Side-chain swaps in a minibinder against a bacterial HMA domain-containing protein

The target is an HMA domain-containing protein from bacteria.

Target sequence: MPRPPAFGGMRLQPGSRSKRPSPRSATRLRNRYMEKKIVKIPAIGGHYSLIEMRDELSLLEGVKDVKVDITTKQARFIWETPATWEKIKERISAIGYPPQE

Starting minibinder: MKEKILKLIREFVDGVPDMSEEFLLRLLRMIKRRKFMSPKRRREDIEMMEKLGPDNEFDQFMARMFRVFDTPEGRELRKELIEILEEIEREEQ

This is the structural model for those sequences.
Amino acid sequence: MPRPPAFGGMRLQPGSRSKRPSPRSATRLRNRYMEKKIVKIPAIGGHYSLIEMRDELSLLEGVKDVKVDITTKQARFIWETPATWEKIKERISAIGYPPQE
Amino acid sequence: MKEKILKLIREFVDGVPDMSEEFLLRLLRMIKRRKFMSPKRRREDIEMMEKLGPDNEFDQFMARMFRVFDTPEGRELRKELIEILEEIEREEQ
């Protein structure tokens, strides 16, 4: 039998002294949300394509995850502010991975 | 400049596929960025590419090349490749 789960789920610590938002730039309005997009990128050839895109996107603050499916040629991007889809798309297109939209 | 890059890689790595000049430039930029990557992350990337097996010839080539960079001889290869990239980038301006 697996160990019992934590009782009652996690108690939130909202509004305590930890509620203070970090000083952030003018983009702080959406910085608690993570956004996701799945697109087809026909140029994906293997896991090297993931490595290439991930390394390029490491230059953007806010990009959180990149995954690829080399069979379907789909890529999943997860990010938060200040990253945007337009910046991600611009970067990966420039290195040879333009998405189909 | 494509021939110079390929000749240099072939001295250290077996089974180098034909590559466009555009891809080779992207590869050199990736090599330069990876110089500062942790050994653990470099190993994980190599293992991820190796898992695709022998039918994925491009990933297998990339894994072989990146493993070479973990040897003393391969660090010299990386240095020379980065120097070629930097020369190309200077000529762009």
């Amino acid at each position: 039998m697996p160990r019992p789960p934590a009782f009652g789920g996690m108690r939130l610590q909202p509004g305590s002294r930890s509620k203070r938002p970090s000083p952030r730039s003018a983009t702080r309005l959406r910085n608690r949300y993570m956004e996701k997009k799945i697109v087809k990128i026909p140029a994906i050839g293997g896991h090297y394509s993931l490595i290439e895109m991930r390394d390029e996107l490491s230059l953007l603050e806010g990009v959180k995850d990149v995954k690829v499916d080399i069979t379907t040629k789909q890529a999943r991007f997860i990010w938060e502010t200040p990253a945007t889809w337009e910046k991600i798309k611009e970067r990966i297109s420039a290195i040879g991975y333009p998405p189909q939209e | 400049m494509k021939e110079k890059i390929l000749k240099l890689i072939r001295e250290f790595v077996d089974g180098v596929p034909d590559m466009s000049e555009e891809f080779l430039l992207r590869l050199l930029r990736m090599i330069k960025r990876r110089k500062f990557m942790s050994p653990k992350r470099r190993r994980e990337d190599i293992e991820m590419m190796e898992k695709l097996g022998p039918d994925n010839e491009f990933d297998q080539f990339m894994a072989r090349m990146f493993r070479v960079f973990d040897t003393p001889e391969g660090r010299e290869l990386r240095k020379e490749l980065i120097e070629i990239l930097e020369e190309i980038e200077r000529e762009e301006q």

All structures and outcomes described here come from computational prediction, and none is a laboratory measurement.

The first mutant combines R26I and D45F. In the starting design, the binder's Arg26 forms a salt bridge with target Glu52 and a hydrogen bond to the backbone of target Ile95, while its Asp45 pairs with target Arg54 and lies against target Ile51. The mutant is predicted to bind far worse, and no reliable pose emerges. Hydrophobic side chains cannot replace these charge pairs, a likely reason, though either swap could be responsible.

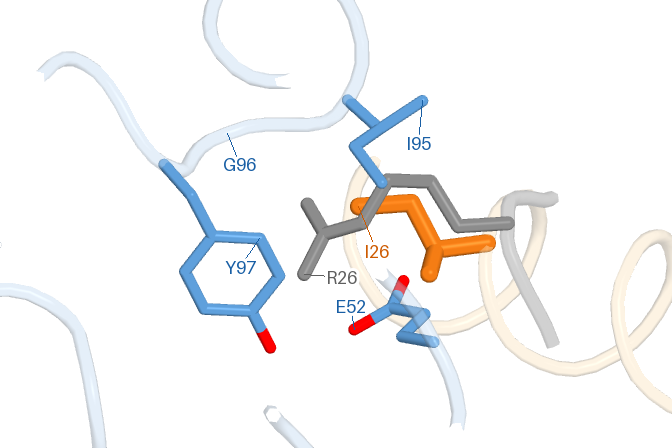
R26I near target Glu52 and Ile95, with the mutant laid onto the earlier pose (old side chain gray, new one orange, target residues blue). Throughout, dashed lines are the polar contacts of just the one model drawn; some don't hold up in repeat predictions, and the text doesn't count them.

F58L and D59V alter the binder's fourth helix, where Phe58 rests on target Tyr48 and Asp59 hydrogen-bonds to the backbone of target His47 and Tyr48. The pair is predicted to weaken binding. Leu58 still reaches the tyrosine and Val59 touches target His47, Tyr48 and Ile51, but valine's side chain cannot accept hydrogen bonds, which probably accounts for some of the cost.

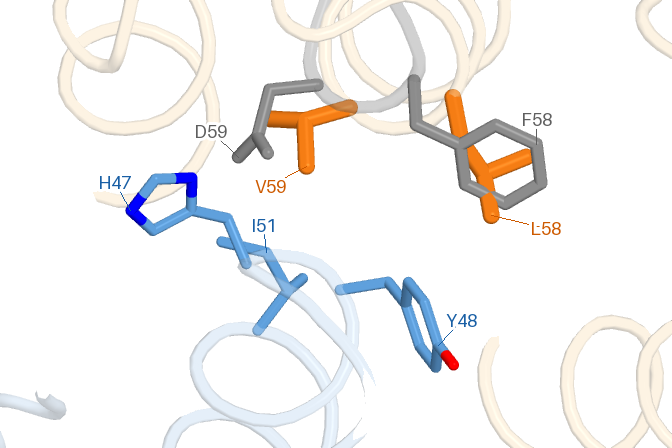
D59V and F58L beside target His47, Tyr48 and Ile51, with the old binder laid onto the new pose.

Again from the starting design, M30F replaces a methionine lying against target Glu52, and D59N turns the backbone-binding aspartate into an amide. This mutant ranks worse. Phe30 adds contact with target Ile51, and Asn59 keeps the backbone hydrogen bonds, although binder Arg26 loses its bond to target Ile95. The charge at position 59 may matter, but the swaps cannot be separated.

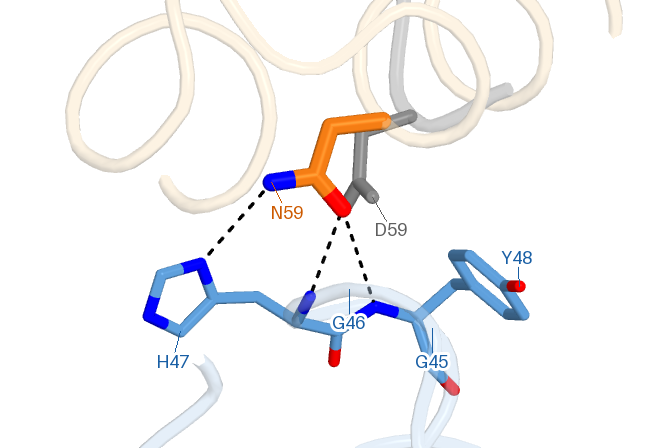
D59N beside target Gly46, His47 and Tyr48.

D45E lengthens the binder's partner for target Arg54, while D59A removes the carboxylate that holds the backbone of target His47 and Tyr48. Predicted binding is far worse, and the complex cannot be modelled with confidence. Since glutamate keeps its charge, the loss of hydrogen bonding at position 59 is the more obvious suspect.

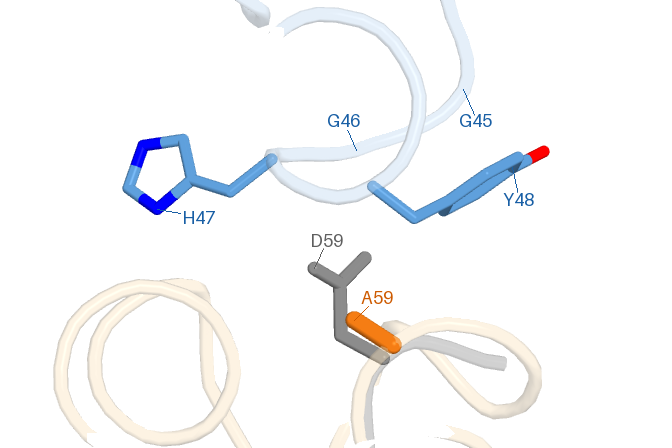
D59A near target Gly46, His47 and Tyr48, with the mutant laid onto the earlier pose.

M30L and R34N both fall in the binder's second helix, where Met30 touches target Glu52 and Arg34 sits close to the similarly charged target Arg54. The mutant is predicted to bind better and becomes the running best. Leu30 settles against target Ile51 and Asp55, and Asn34 makes no lasting contact. Binder Arg33 gains a salt bridge to target Asp55, and binder Asp45 a hydrogen bond to target His47. Relief of charge repulsion and a better hydrophobic fit could both contribute.

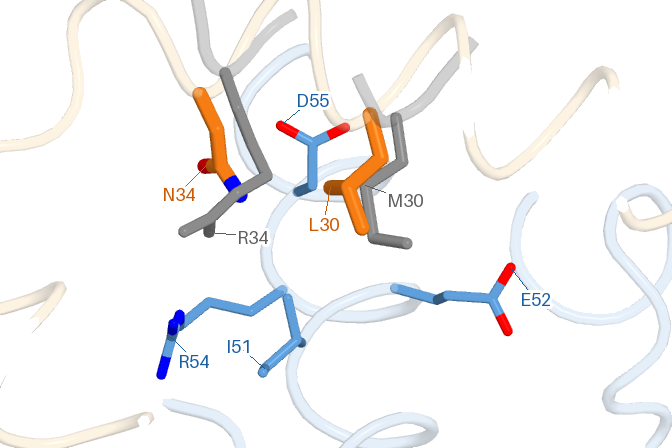
M30L and R34N near target Ile51, Glu52, Arg54 and Asp55.

On this new background, R26A removes the arginine paired with target Glu52, and L30M restores methionine where leucine meets target Ile51 and Asp55. Together they are predicted to weaken binding. Met30 keeps the leucine's partners, whereas Ala26 has no stable contact, so the missing salt bridge is the likelier cause.

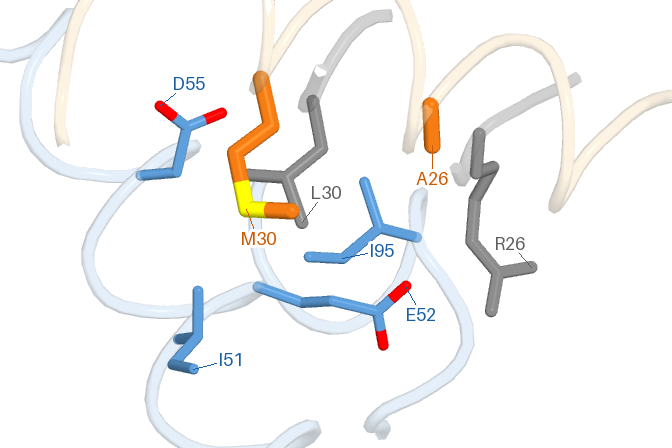
L30M and R26A near target Ile51, Glu52, Asp55 and Ile95.

L52F enlarges a binder residue that touches target Ile70, and D59E extends the aspartate bonded to the backbone of target His47 and Tyr48. The result ranks far worse than the running best. Both new residues retain those interactions, but binder Phe23 and Phe58 lose touch with target Tyr48. The larger side chains may hold the binder away from this ring.

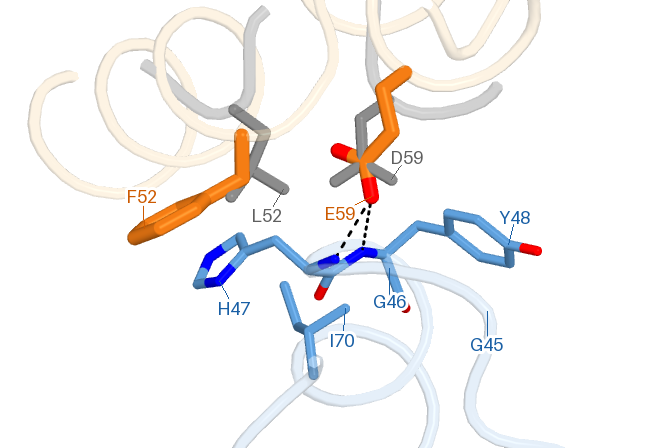
D59E and L52F near target Gly46, His47, Tyr48 and Ile70.

L8A shortens a first-helix residue with no regular target contact, and M48L replaces a binder methionine resting on target His47. This mutant is predicted to bind worse. Leu48 still meets the histidine and Ala8 stays off the interface, while binder Leu52 parts from target Ile70. The contacts explain little, and the shorter side chain at position 8 may instead loosen the binder's own fold.

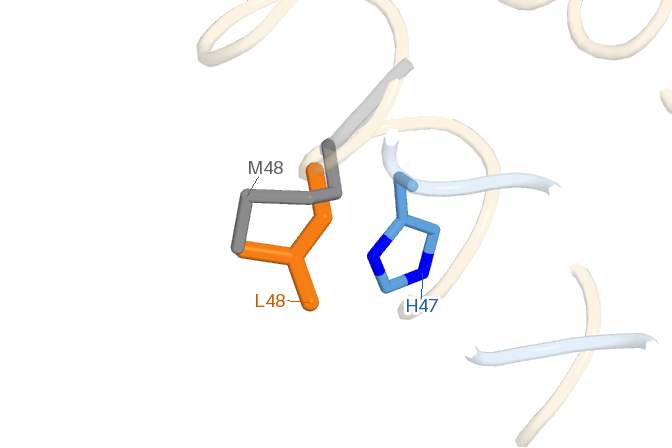
M48L beside target His47.

L30F puts a ring where binder Leu30 meets target Ile51 and Asp55, and L52Q makes the binder's contact with target Ile70 polar. Predicted binding is essentially unchanged, so the running best stands. Both residues keep their partners, and binder Asn34 gains a hydrogen bond to target Asp55. Unless the effects cancel, neither position seems to require leucine.

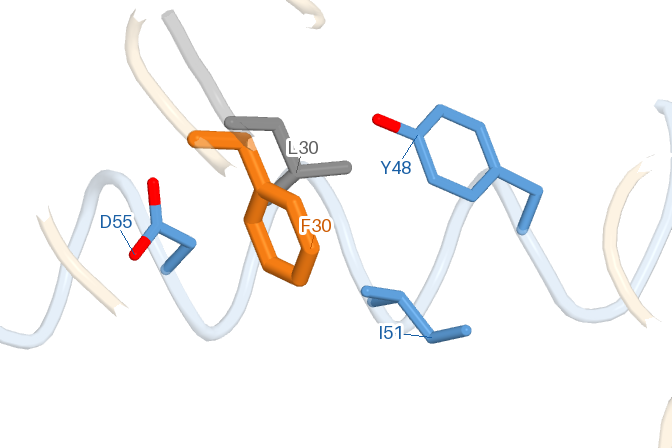
L30F near target Tyr48, Ile51 and Asp55.

M48A and L52G trim the binder's third helix, where Met48 touches target His47 and Leu52 touches target Ile70. The pair is predicted to strengthen binding, and both swaps pass into the running best. Ala48 still meets the histidine, while Gly52 gives up its contact. Binder Leu30 and Met49 now reach target Tyr48, and binder Arg33 reaches target Leu59. Removing bulk plausibly lets the surfaces settle together, though neither swap can be credited alone.

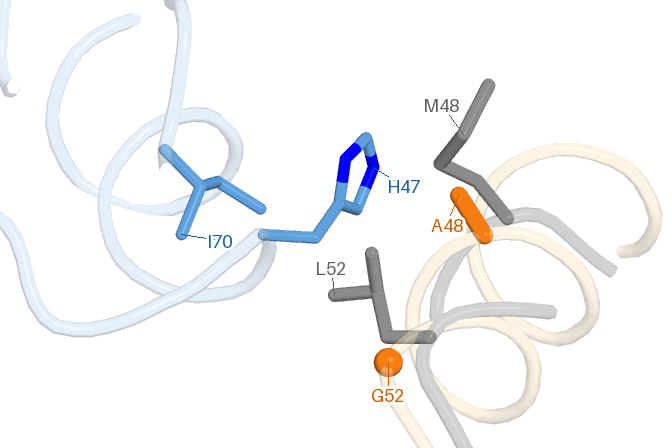
M48A and L52G near target His47 and Ile70.

R26K comes next, together with M37K. Binder Arg26 pairs with target Glu52 and both touches and hydrogen-bonds to target Ile95, whereas Met37, in a loop, has no consistent partner. The mutant ranks far worse. Lys26 keeps the polar interactions and Lys37 forms a salt bridge with target Asp55, but binder Leu30 shifts from target Tyr48, Ile51 and Asp55 to Glu52. The added charge pair apparently cannot offset the disturbed packing.

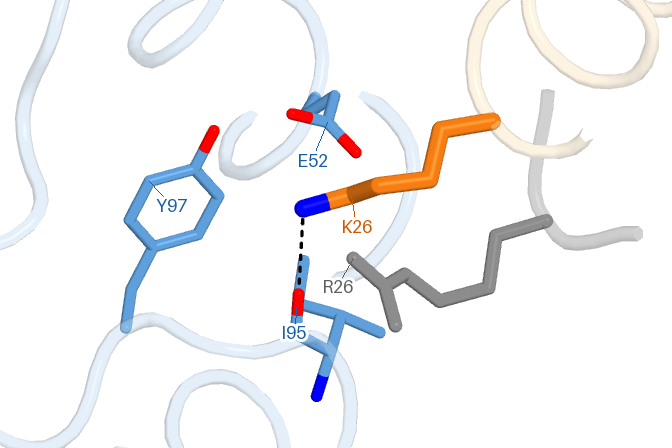
R26K near target Glu52, Ile95 and Tyr97.

The same R26K swap, at the contact with target Glu52 and Ile95, is then paired with M49L, which replaces a methionine lying across target His47, Tyr48 and Ile51. Binding is predicted to be much weaker. Leu49 preserves the methionine's contacts, but Lys26 retains only the backbone hydrogen bond, and binder Leu30 leaves target Tyr48. Suspicion falls mainly on the lysine.

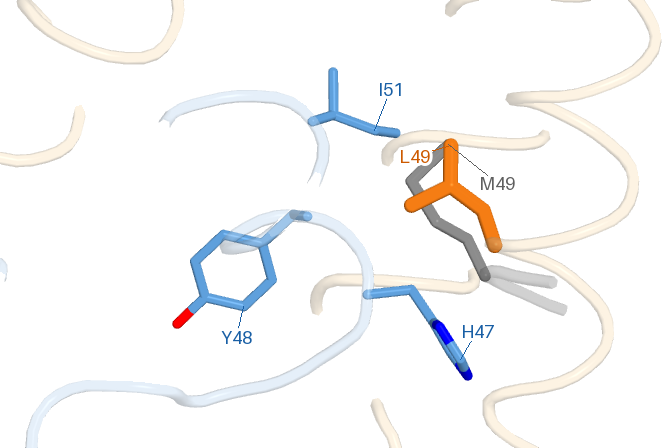
M49L against target His47, Tyr48 and Ile51.

E22D shortens a binder residue with no settled target contact, and A48Q lengthens the alanine beside target His47. This combination ranks worse. Asp22 remains uninvolved and Gln48 touches the histidine, but binder Leu30 and Met49 both lose target Tyr48. That reverses part of the earlier gain in packing and suggests that position 48 suits a small residue.

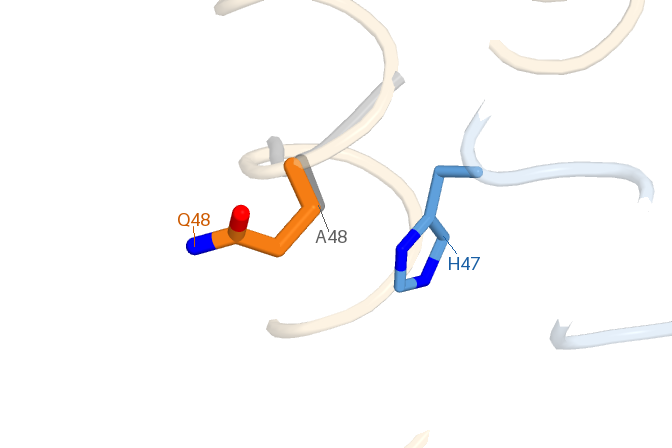
A48Q beside target His47.

M49L returns at the contact with target His47, Tyr48 and Ile51, now with G53S at a loop glycine that has no regular partner. The mutant ranks about level with the running best and is not carried forward. Leu49 keeps the same neighbours, Ser53 only grazes target His47 and Ile70, and binder Asp45 loses its hydrogen bond to that histidine. Leucine thus appears tolerable at position 49, which further implicates the lysine in the earlier pairing.

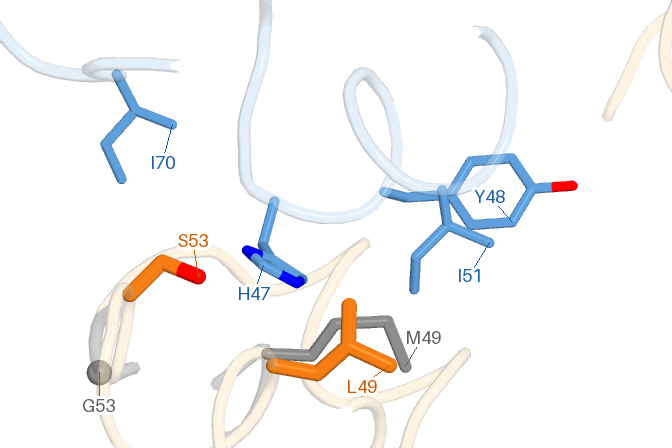
M49L and G53S near target His47, Tyr48, Ile51 and Ile70.

F12L changes a first-helix residue with no stable target contact, while R26K again replaces the arginine engaging target Glu52 and Ile95. The mutant is predicted to bind far worse. Leu12 stays clear of the target, Lys26 keeps only its backbone hydrogen bond, and binder Leu30 and Met49 lose target Tyr48. The lysine is again a probable cause, although F12L could also disturb the fold.

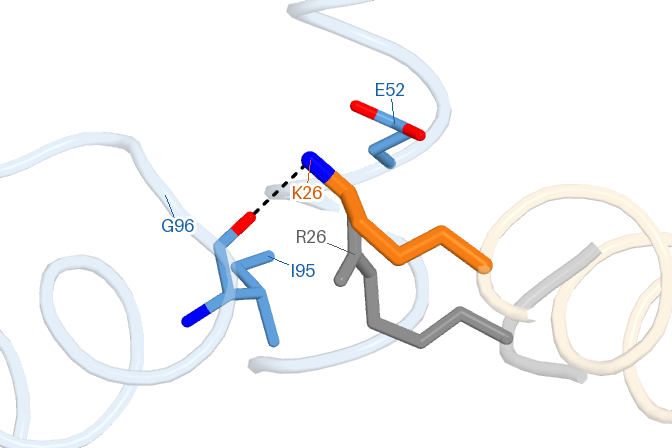
R26K near target Glu52, Ile95 and Gly96.

I5V, at another first-helix position without a steady partner, accompanies R26K at the contact with target Glu52 and Ile95. These swaps are predicted to weaken binding. Val5 makes no lasting contact, and Lys26 holds the glutamate but loses the isoleucine. In none of its mutants does lysine reproduce everything arginine does, perhaps because the broad guanidinium group spans these partners more easily than a single amine.

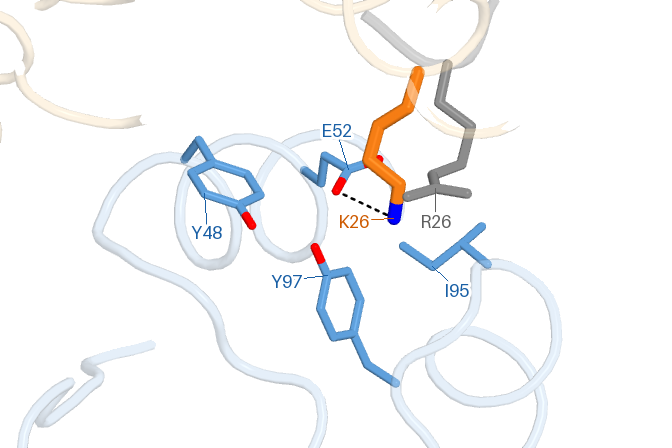
R26K near target Tyr48, Glu52, Ile95 and Tyr97, with the old binder laid onto the new pose.

The best design overall carries M30L, R34N, M48A and L52G. It is predicted to bind far better than the starting design, and its interface is modelled with confidence.

Final minibinder: MKEKILKLIREFVDGVPDMSEEFLLRLLRLIKRNKFMSPKRRREDIEAMEKGGPDNEFDQFMARMFRVFDTPEGRELRKELIEILEEIEREEQ

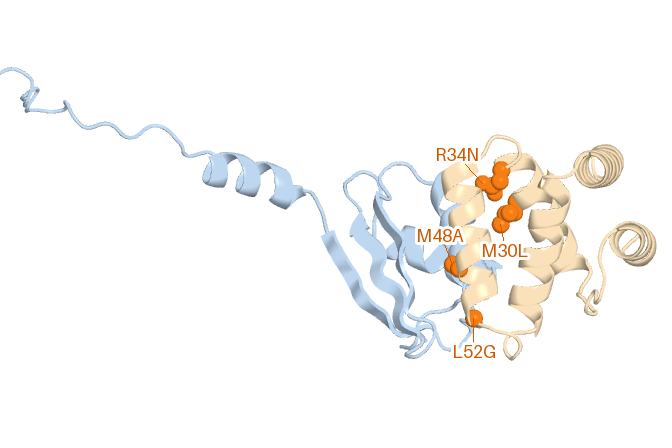
The final complex, with the target pale blue, the binder pale orange and the side chains that differ from the start as orange spheres.

Against this target, the predictions favor a hydrophobic cluster around target Tyr48, supplied by binder Phe23, Leu30, Met49, Phe58, Met62 and Phe66, with Leu30 and Met49 also covering target Ile51. Phenylalanine at binder position 30 and leucine at 49 appear tolerated. Polar anchors surround this cluster. Binder Arg26 engages target Glu52 and Ile95, and binder Asp59 holds the backbone of target His47 and Tyr48. Every mutant that replaces either ranks worse, even with conservative swaps, although each carries a second change. The binder's Arg33 and Asp45 complement target Asp55 and Arg54 respectively, and its Asn56 hydrogen-bonds to the backbone of target Gly45.

The predictions also favor small residues at binder positions 48 and 52, near target His47 and Ile70, and a neutral residue at binder position 34, near target Arg54, all on the evidence of paired swaps. They argue against lysine as a stand-in for binder Arg26, against any of the tested replacements for binder Asp59, and against added bulk that may draw the hydrophobic cluster away from target Tyr48.